User: The target is phosphomannomutase from Synergistales, possibly just one domain of it: MLSDIPVYYSTAETRVPCSEETKFEVIEKIKESALKDFDAITVDGVRILYPRGWGLVRASNTQPVLVARAEGKTQKDLEEYAADLKYRMMKAGVEDFDWEY

The starting nanobody, numbered sequentially along its chain: QVQLQESGGGLVQAGGSLRLSCAASGSIDVFYMMGWYRQAPGKQREFVAISFIRGTDYAGSVKGRFTISRDNAKNTVYLQMNSLEPEDTAVYYCNVLDSRKSYWGQGTQVTVSA

The predicted pose of the binder on its target:
């Protein structure tokens, strides 16, 4: 048994409508927002590095959607980080959505 | 189930002020974010201001003129709007995010005359 594997709480991968015309501009806005407050990995979309977890959003190459996911070390961490990522997405122009679990 | 009641909209001359309120009631968990969006006729809804647990954020177009605040004891968020411009004319919607879902108010009309 691999007892050193950490246990995290996460959303499911959530697909959020976003038009082909705007999806990369939206990602750029989220990158800018995230980098003001956090470190982030920006190779494919943006992965926001939270203190005890992360949030990821990227544009689909084939469909008019963004693909998003969040993770936290505790349930409360997950809830906070999922809320933060959703707020940055909506500020950037994404329509409201519910996380999948 | 959360219910939101917005108030404070109306007609005001350019340069004037209004204060919007949004009171949340019902089965209330933890509110991570409470804020405001607006939608002018023929335009997409746009972000205005948000109050999260440890801070606030504002759209660039309202920074310095609008101030968001919240009263956690009353589960109410406020938007003080000063130096109003005709371009601020819109329906203003309260948006609240708890641990699982977001909720929207019915909207309150703000009209700023030249």
């Amino acid at each position: 048994m691999l007892s050193d594997i950490p246990v995290y709480y996460s959303t499911a991968e959530t697909r959020v409508p976003c038009s082909e015309e705007t999806k990369f501009e939206v990602i750029e806005k989220i990158k800018e927002s995230a980098l003001k407050d956090f470190d982030a990995i920006t190779v494919d979309g943006v992965r926001i590095l939270y203190p005890r977890g992360w949030g990821l959003v990227r544009a689909s190459n084939t469909q008019p959607v963004l693909v998003a996911r969040a993770e936290g070390k505790t349930q409360k961490d997950l809830e906070e980080y999922a809320a933060d990522l959703k707020y940055r997405m909506m500020k950037a122009g994404v329509e409201d959505f519910d996380w999948e679990y | 189930q959360v219910q939101l009641q917005e108030s404070g909209g109306g007609l005001v001359q350019a340069g004037g002020s209004l204060r919007l309120s949004c009171a949340a009631s019902g089965s209330i968990d933890v509110f991570y974010m409470m804020g405001w969006y607006r939608q002018a006729p023929g335009k997409q809804r746009e972000f205005v201001a948000i109050s999260f647990i440890r801070g606030t954020d504002y759209a660039g177009s309202v920074k310095g003129r609008f101030t968001i605040s919240r009263d956690n004891a009353k589960n109410t968020v406020y938007l003080q709007m000063n130096s109003l411009e005709p371009e601020d004319t819109a329906v203003y919607y309260c948006n609240v995010l708890d641990s699982r879902k977001s909720y929207w108010g019915q909207g309150t009309q703000v009209t700023v005359s030249a």

All structures and binding outcomes here come from computed predictions, not measurements.

The first mutant is Arg54→Tyr in the binder's CDR2, where arginine forms a salt bridge with target Glu80. Which way does predicted binding move?

Expert: It stays about flat, so the starting design remains the baseline. Tyr54 hydrogen-bonds to Glu80 and touches target Phe38, while binder Ile53 also reaches Glu80. These contacts may offset the lost charge pair.

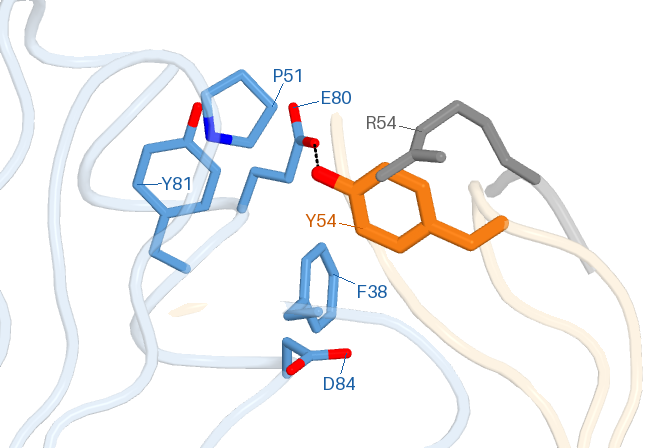
Arg54→Tyr near target Phe38 and Glu80, with the old binder laid onto the new pose, the old side chain gray, the new one orange and target residues blue. Throughout, dashed lines are the polar contacts of just the one model drawn; some don't hold up in repeat predictions, and the text doesn't count them.

User: CDR1's Tyr32 hydrogen-bonds to target Glu79 and touches Glu80 and Ala83; CDR3's Leu97 rests against target Lys86. Is Tyr32→Ile with Leu97→Ile an upgrade?

Expert: Yes, a predicted upgrade, and the new baseline. Both isoleucines contact Ala83, and Ile32 still touches Glu79. Branched hydrocarbons may fit well around that small helix residue, though neither swap can be credited alone.

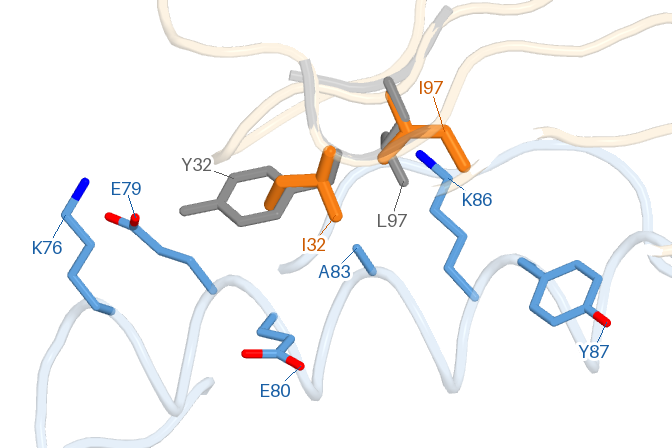
Tyr32→Ile and Leu97→Ile beside target Glu79, Ala83 and Lys86.

User: CDR3's Lys101 only grazes target Lys86 and Asp98. What is the impact of Lys101→Arg?

Expert: Predicted binding strength is essentially unaffected, and the baseline stays. Arginine brushes the same residues plus Phe97, while binder Tyr37 and Trp104 lose packing against target Met90 and Asp96, respectively. The position seems peripheral.

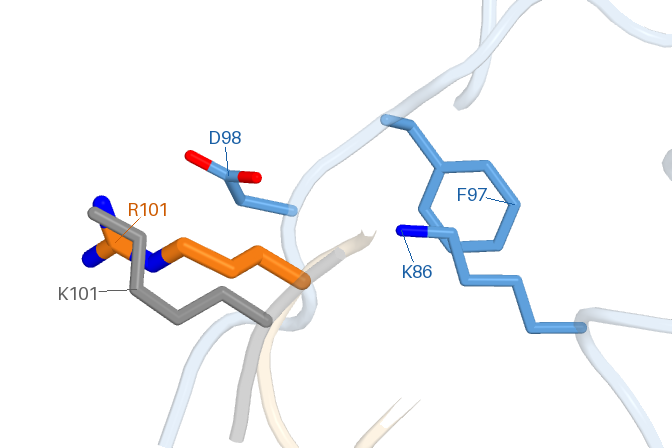
Lys101→Arg near target Lys86, Phe97 and Asp98.

User: CDR1's Met33 lies against target Ala83, Asp84 and Tyr87, and CDR3's Ser99 against Glu79. Does Met33→Asp with Ser99→Lys undermine the baseline?

Expert: Yes, predicted binding falls sharply, with no reliable pose, so both are dropped. Aspartate would put a negative charge beside Asp84 and remove hydrophobic packing, but the lysine could also be responsible.

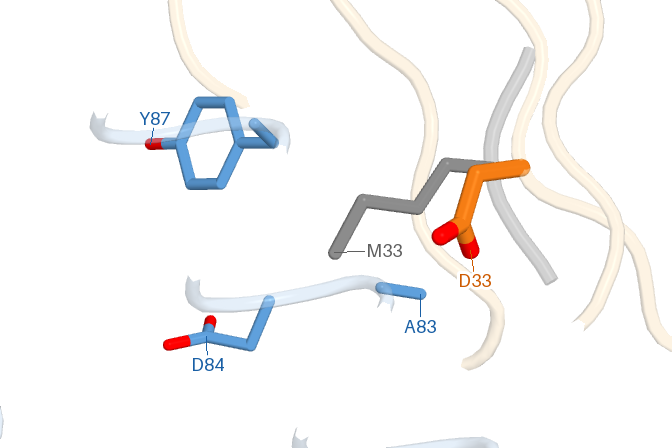
Met33→Asp laid onto the earlier pose, by target Ala83, Asp84 and Tyr87.

User: CDR2's Ile50 sits against target Tyr87. Can Ile50→Arg be regarded as beneficial?

Expert: No, it is predicted to be highly detrimental and is discarded. No trustworthy pose emerges. A long, charged side chain probably fits poorly in this hydrophobic contact, near the target's positive Arg88 and Lys91.

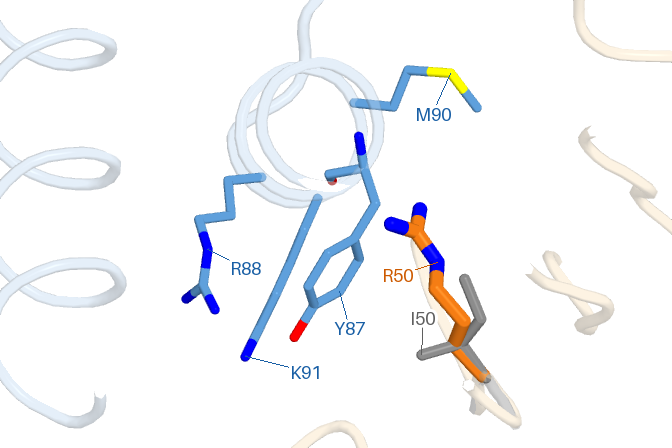
Ile50→Arg laid onto the earlier pose, near target Tyr87, Arg88 and Lys91.

User: CDR2's Asp57 touches and hydrogen-bonds to target Tyr87 and forms a salt bridge with Lys91. CDR3's Ser102 hydrogen-bonds to target Lys86 and Asp96. Would Asp57→Leu with Ser102→Asn compromise the hold?

Expert: Yes, the predicted hold weakens drastically and the pose becomes uncertain, so the baseline stands. Leucine can make neither of aspartate's polar bonds, a plausible cause, although Asn102 may contribute.

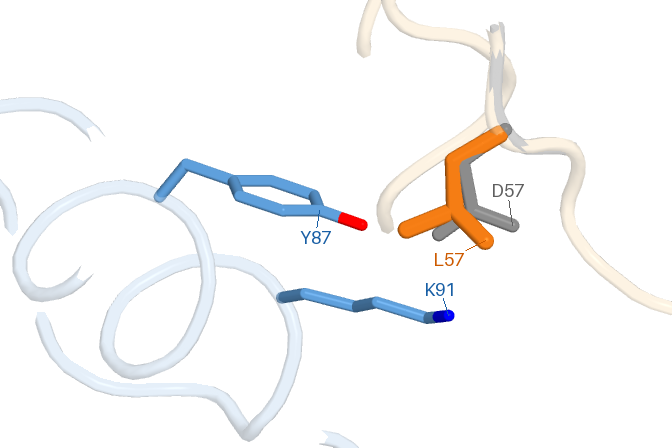
Asp57→Leu laid onto the earlier pose, facing target Tyr87 and Lys91.

User: CDR2's Phe52 has no consistent target contact. Which way does binding move with Phe52→Arg?

Expert: Upward in the prediction, making this the baseline. Arg52 forms a salt bridge with target Asp37, and both touches and hydrogen-bonds to Tyr87. Those gains apparently outweigh having the target's like-charged Arg88 nearby.

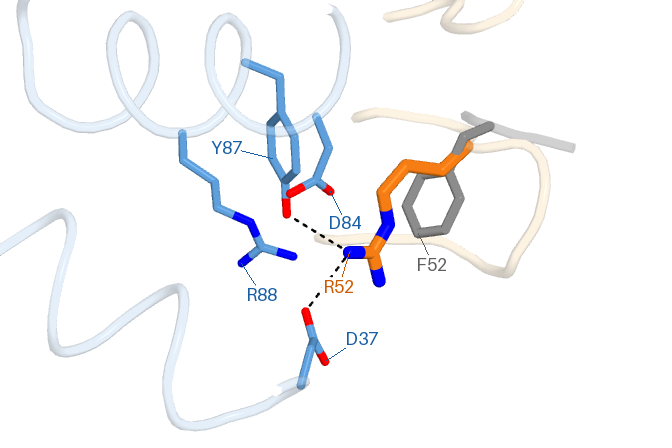
Phe52→Arg among target Asp37, Tyr87 and Arg88.

User: Binder Met33 now touches target Ala83 and Asp84, and Ile50 touches Tyr87. Is Met33→Leu with Ile50→Ala an upgrade?

Expert: No, it's a predicted downgrade and is not kept. Both new residues contact Tyr87, as does binder Ile97, but position 33 leaves Ala83 and Asp84. The binder's Ile32 loses Glu79, Arg52 its Tyr87 hydrogen bond, and Arg54 its Glu80 salt bridge. The shorter pair may shift how the binder sits.

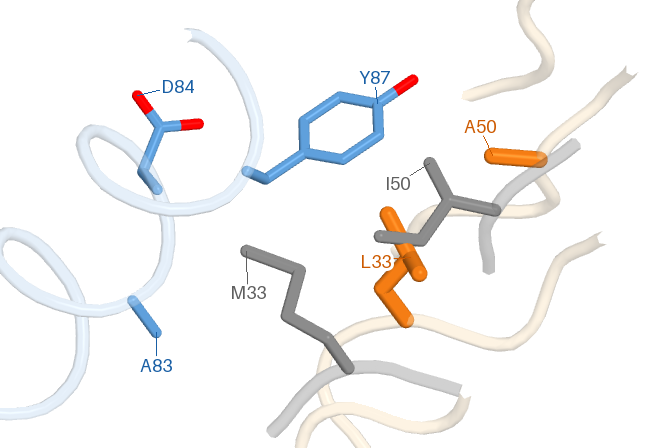
Met33→Leu and Ile50→Ala by target Ala83, Asp84 and Tyr87.

User: CDR1's Val30 makes no lasting target contact. What is the impact of Val30→Ser?

Expert: Computed binding hardly changes, and valine stays. Serine finds no regular partner either, which probably explains the indifference.

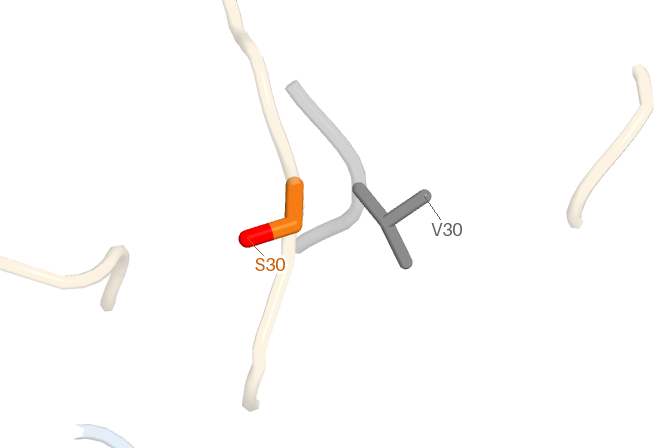
Val30→Ser, with no target residue close enough to draw.

User: Binder Arg52 and Asp57 both bond to target Tyr87, and pair with Asp37 and Lys91 respectively. Does Arg52→Ile with Asp57→Met undermine the baseline?

Expert: Yes, severely in the prediction, leaving no dependable pose. Both are dropped. Hydrophobic replacements give up two salt bridges and two hydrogen bonds, though each swap's share is unknown.

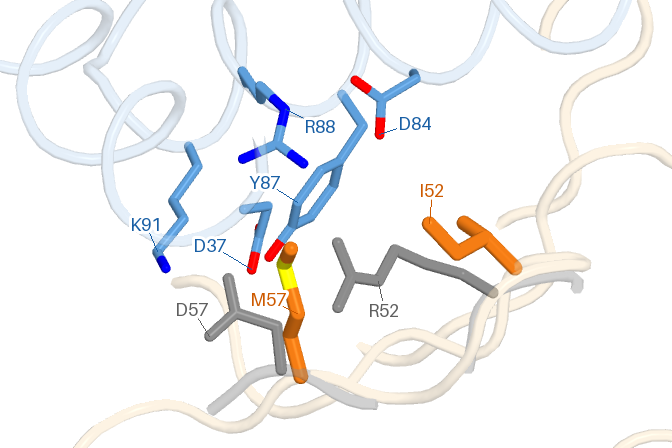
Arg52→Ile and Asp57→Met near target Asp37, Tyr87 and Lys91.

User: Can Arg52→Tyr alone, replacing that same link to target Asp37 and Tyr87, be regarded as beneficial?

Expert: No, it is predicted to be detrimental, so arginine stays. Tyrosine hydrogen-bonds to Asp37 but loses Tyr87. Binder Ile97 gains Tyr87, while Arg54 loses its Glu80 salt bridge. As with phenylalanine, a neutral ring seems a poor substitute for arginine's charge and reach.

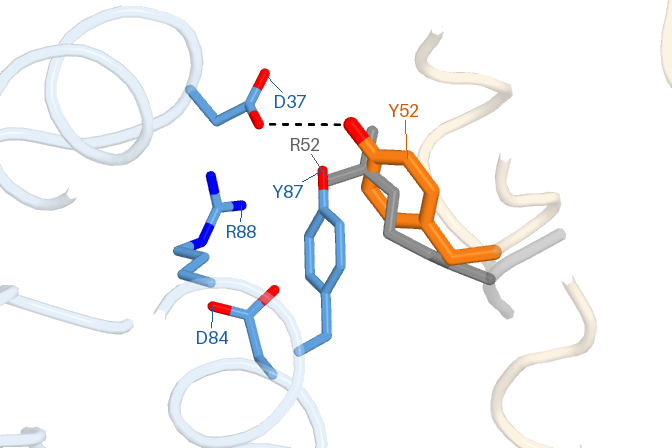
Arg52→Tyr beside target Asp37 and Tyr87.

User: CDR3's Arg100 just brushes target Tyr101, while Ser102 bonds to target Lys86 and Asp96. Would Arg100→Phe with Ser102→Thr compromise the hold?

Expert: Unlikely; the predicted hold is about the same, and the baseline remains. Phe100 nestles against target Leu78, Glu79, Ala82, Trp99 and Tyr101. Thr102 keeps the Lys86 bond but merely touches Asp96. Gain and loss may cancel, or both may matter little.

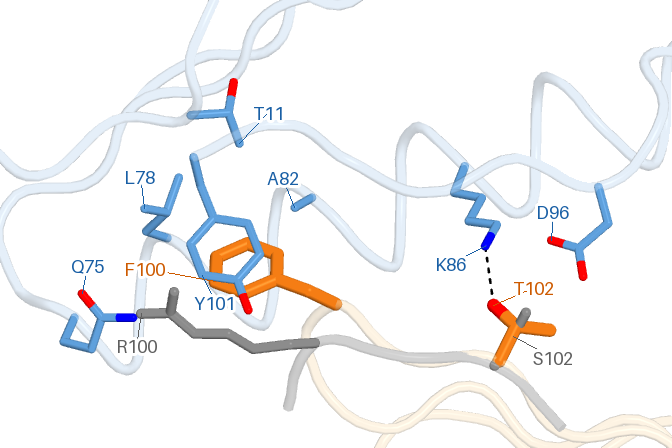
Arg100→Phe and Ser102→Thr near target Leu78, Lys86, Asp96 and Tyr101.

User: With binder Ile50 on target Tyr87 and Arg100 skimming Tyr101, which way does Ile50→Val with Arg100→Tyr move binding?

Expert: Predicted binding stays level, so neither is adopted. Val50 retains Tyr87, and Tyr100 covers the same patch as phenylalanine, adding a hydrogen bond to target Gln75. Binder Ile97 gains Tyr87 and Met90, but Arg52 loses its Tyr87 hydrogen bond. Again, a ring at 100 adds contacts without an evident net benefit.

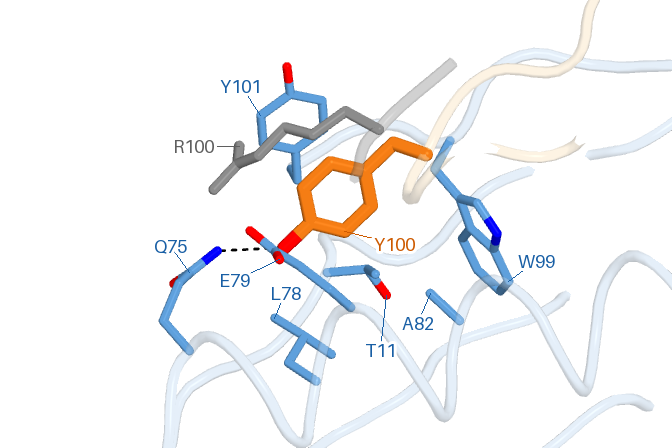
Arg100→Tyr near target Gln75, Leu78, Trp99 and Tyr101.

User: Is Asp57→Tyr, replacing the binder's partner for target Tyr87 and Lys91, an upgrade?

Expert: No, it's a large predicted downgrade, and aspartate stays. Tyr57 abandons both partners to hydrogen-bond with target Asp37. Binder Arg52 gains a salt bridge to Asp84 but loses its Tyr87 hydrogen bond. This lone swap suggests that losing Asp57 could also explain the leucine and methionine mutants.

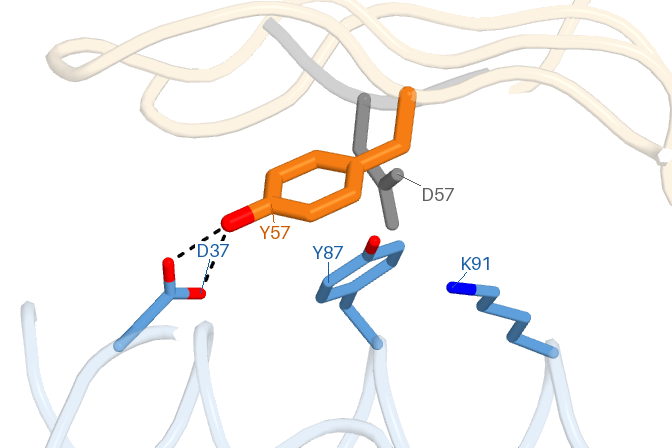
Asp57→Tyr among target Asp37, Tyr87 and Lys91.

User: Binder Ile32 currently touches target Glu79, Glu80 and Ala83. What is the impact of Ile32→Leu?

Expert: Predicted strength is much the same, and isoleucine stays. Leucine keeps Glu79 and Ala83, suggesting that either branching pattern fits.

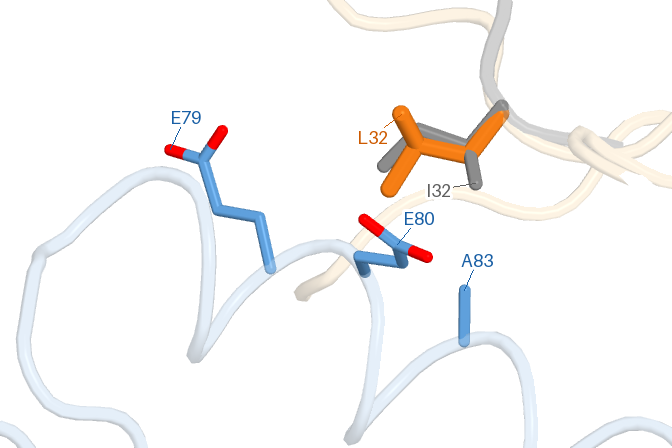
Ile32→Leu beside target Glu79, Glu80 and Ala83.

User: CDR1's Phe31 has no persistent target contact. Does Phe31→Val undermine the baseline?

Expert: No, it improves predicted binding and becomes the baseline. Valine has no persistent contact either, so the contacts don't explain the gain. An effect on loop shape is possible.

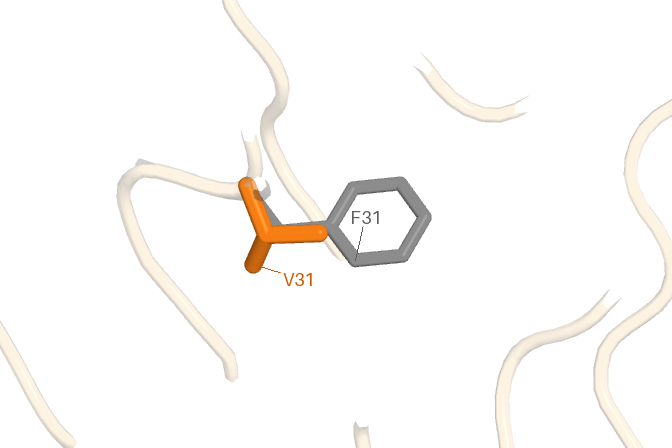
Phe31→Val, with no target residue near enough to show.

User: Binder Ile97 touches target Ala83, and Ser102 bonds to Lys86 and Asp96. Can Ile97→Tyr with Ser102→Gln be regarded as beneficial?

Expert: No, the pair is predicted to be detrimental and is not kept. Tyr97 touches Ala83 and Lys86 and hydrogen-bonds to target Trp99; Gln102 holds Lys86 but loses Asp96. Binder Arg100 forms a salt bridge with Glu79 as Ser99 loses contact with it. The bulkier pair may displace CDR3.

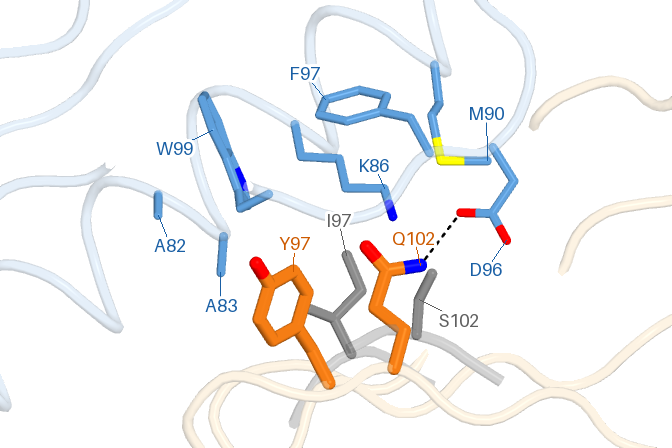
Ile97→Tyr and Ser102→Gln near target Ala83, Lys86, Asp96 and Trp99.

User: Which design is best overall?

Expert: The one carrying Phe31→Val, Tyr32→Ile, Phe52→Arg and Leu97→Ile. It is predicted to bind far better than the start, with a confidently modelled interface.

Its sequence: QVQLQESGGGLVQAGGSLRLSCAASGSIDVVIMMGWYRQAPGKQREFVAISRIRGTDYAGSVKGRFTISRDNAKNTVYLQMNSLEPEDTAVYYCNVIDSRKSYWGQGTQVTVSA

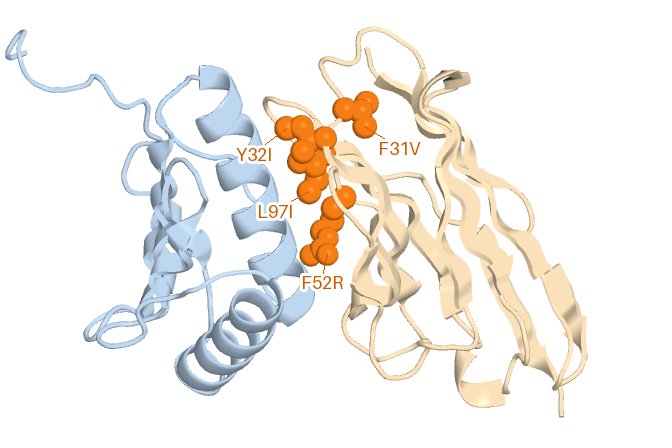
The final complex, with the target pale blue, the binder pale orange and side chains that differ from the start as orange spheres.

User: What does this target want from a binder?

Expert: The predictions favor hydrophobic packing along the target helix from Glu79 to Lys91, with matched charges around Tyr87. Binder Asp57 pairs with Lys91, binder Arg52 pairs with Asp37, and both hydrogen-bond to Tyr87.

They also favor aliphatic side chains at binder positions 32, 33 and 97 around target Ala83, and at 50 against Tyr87. The framework's Phe47 covers target Tyr87 and Lys91, and its Tyr37 and Trp104 cover Met90. A small hydroxyl residue at binder 102 appears to suit target Lys86 and Asp96. Valine beats phenylalanine at 31 for unclear reasons, while 30, 54, 100 and 101 tolerate the swaps tried.

The predictions argue against replacing Asp57 with a hydrophobic or aromatic residue, putting a ring at 52, or putting arginine at 50. With less certainty about the individual swaps, they also disfavor charging 33 and 99, shortening 33 and 50, or enlarging 97 and 102.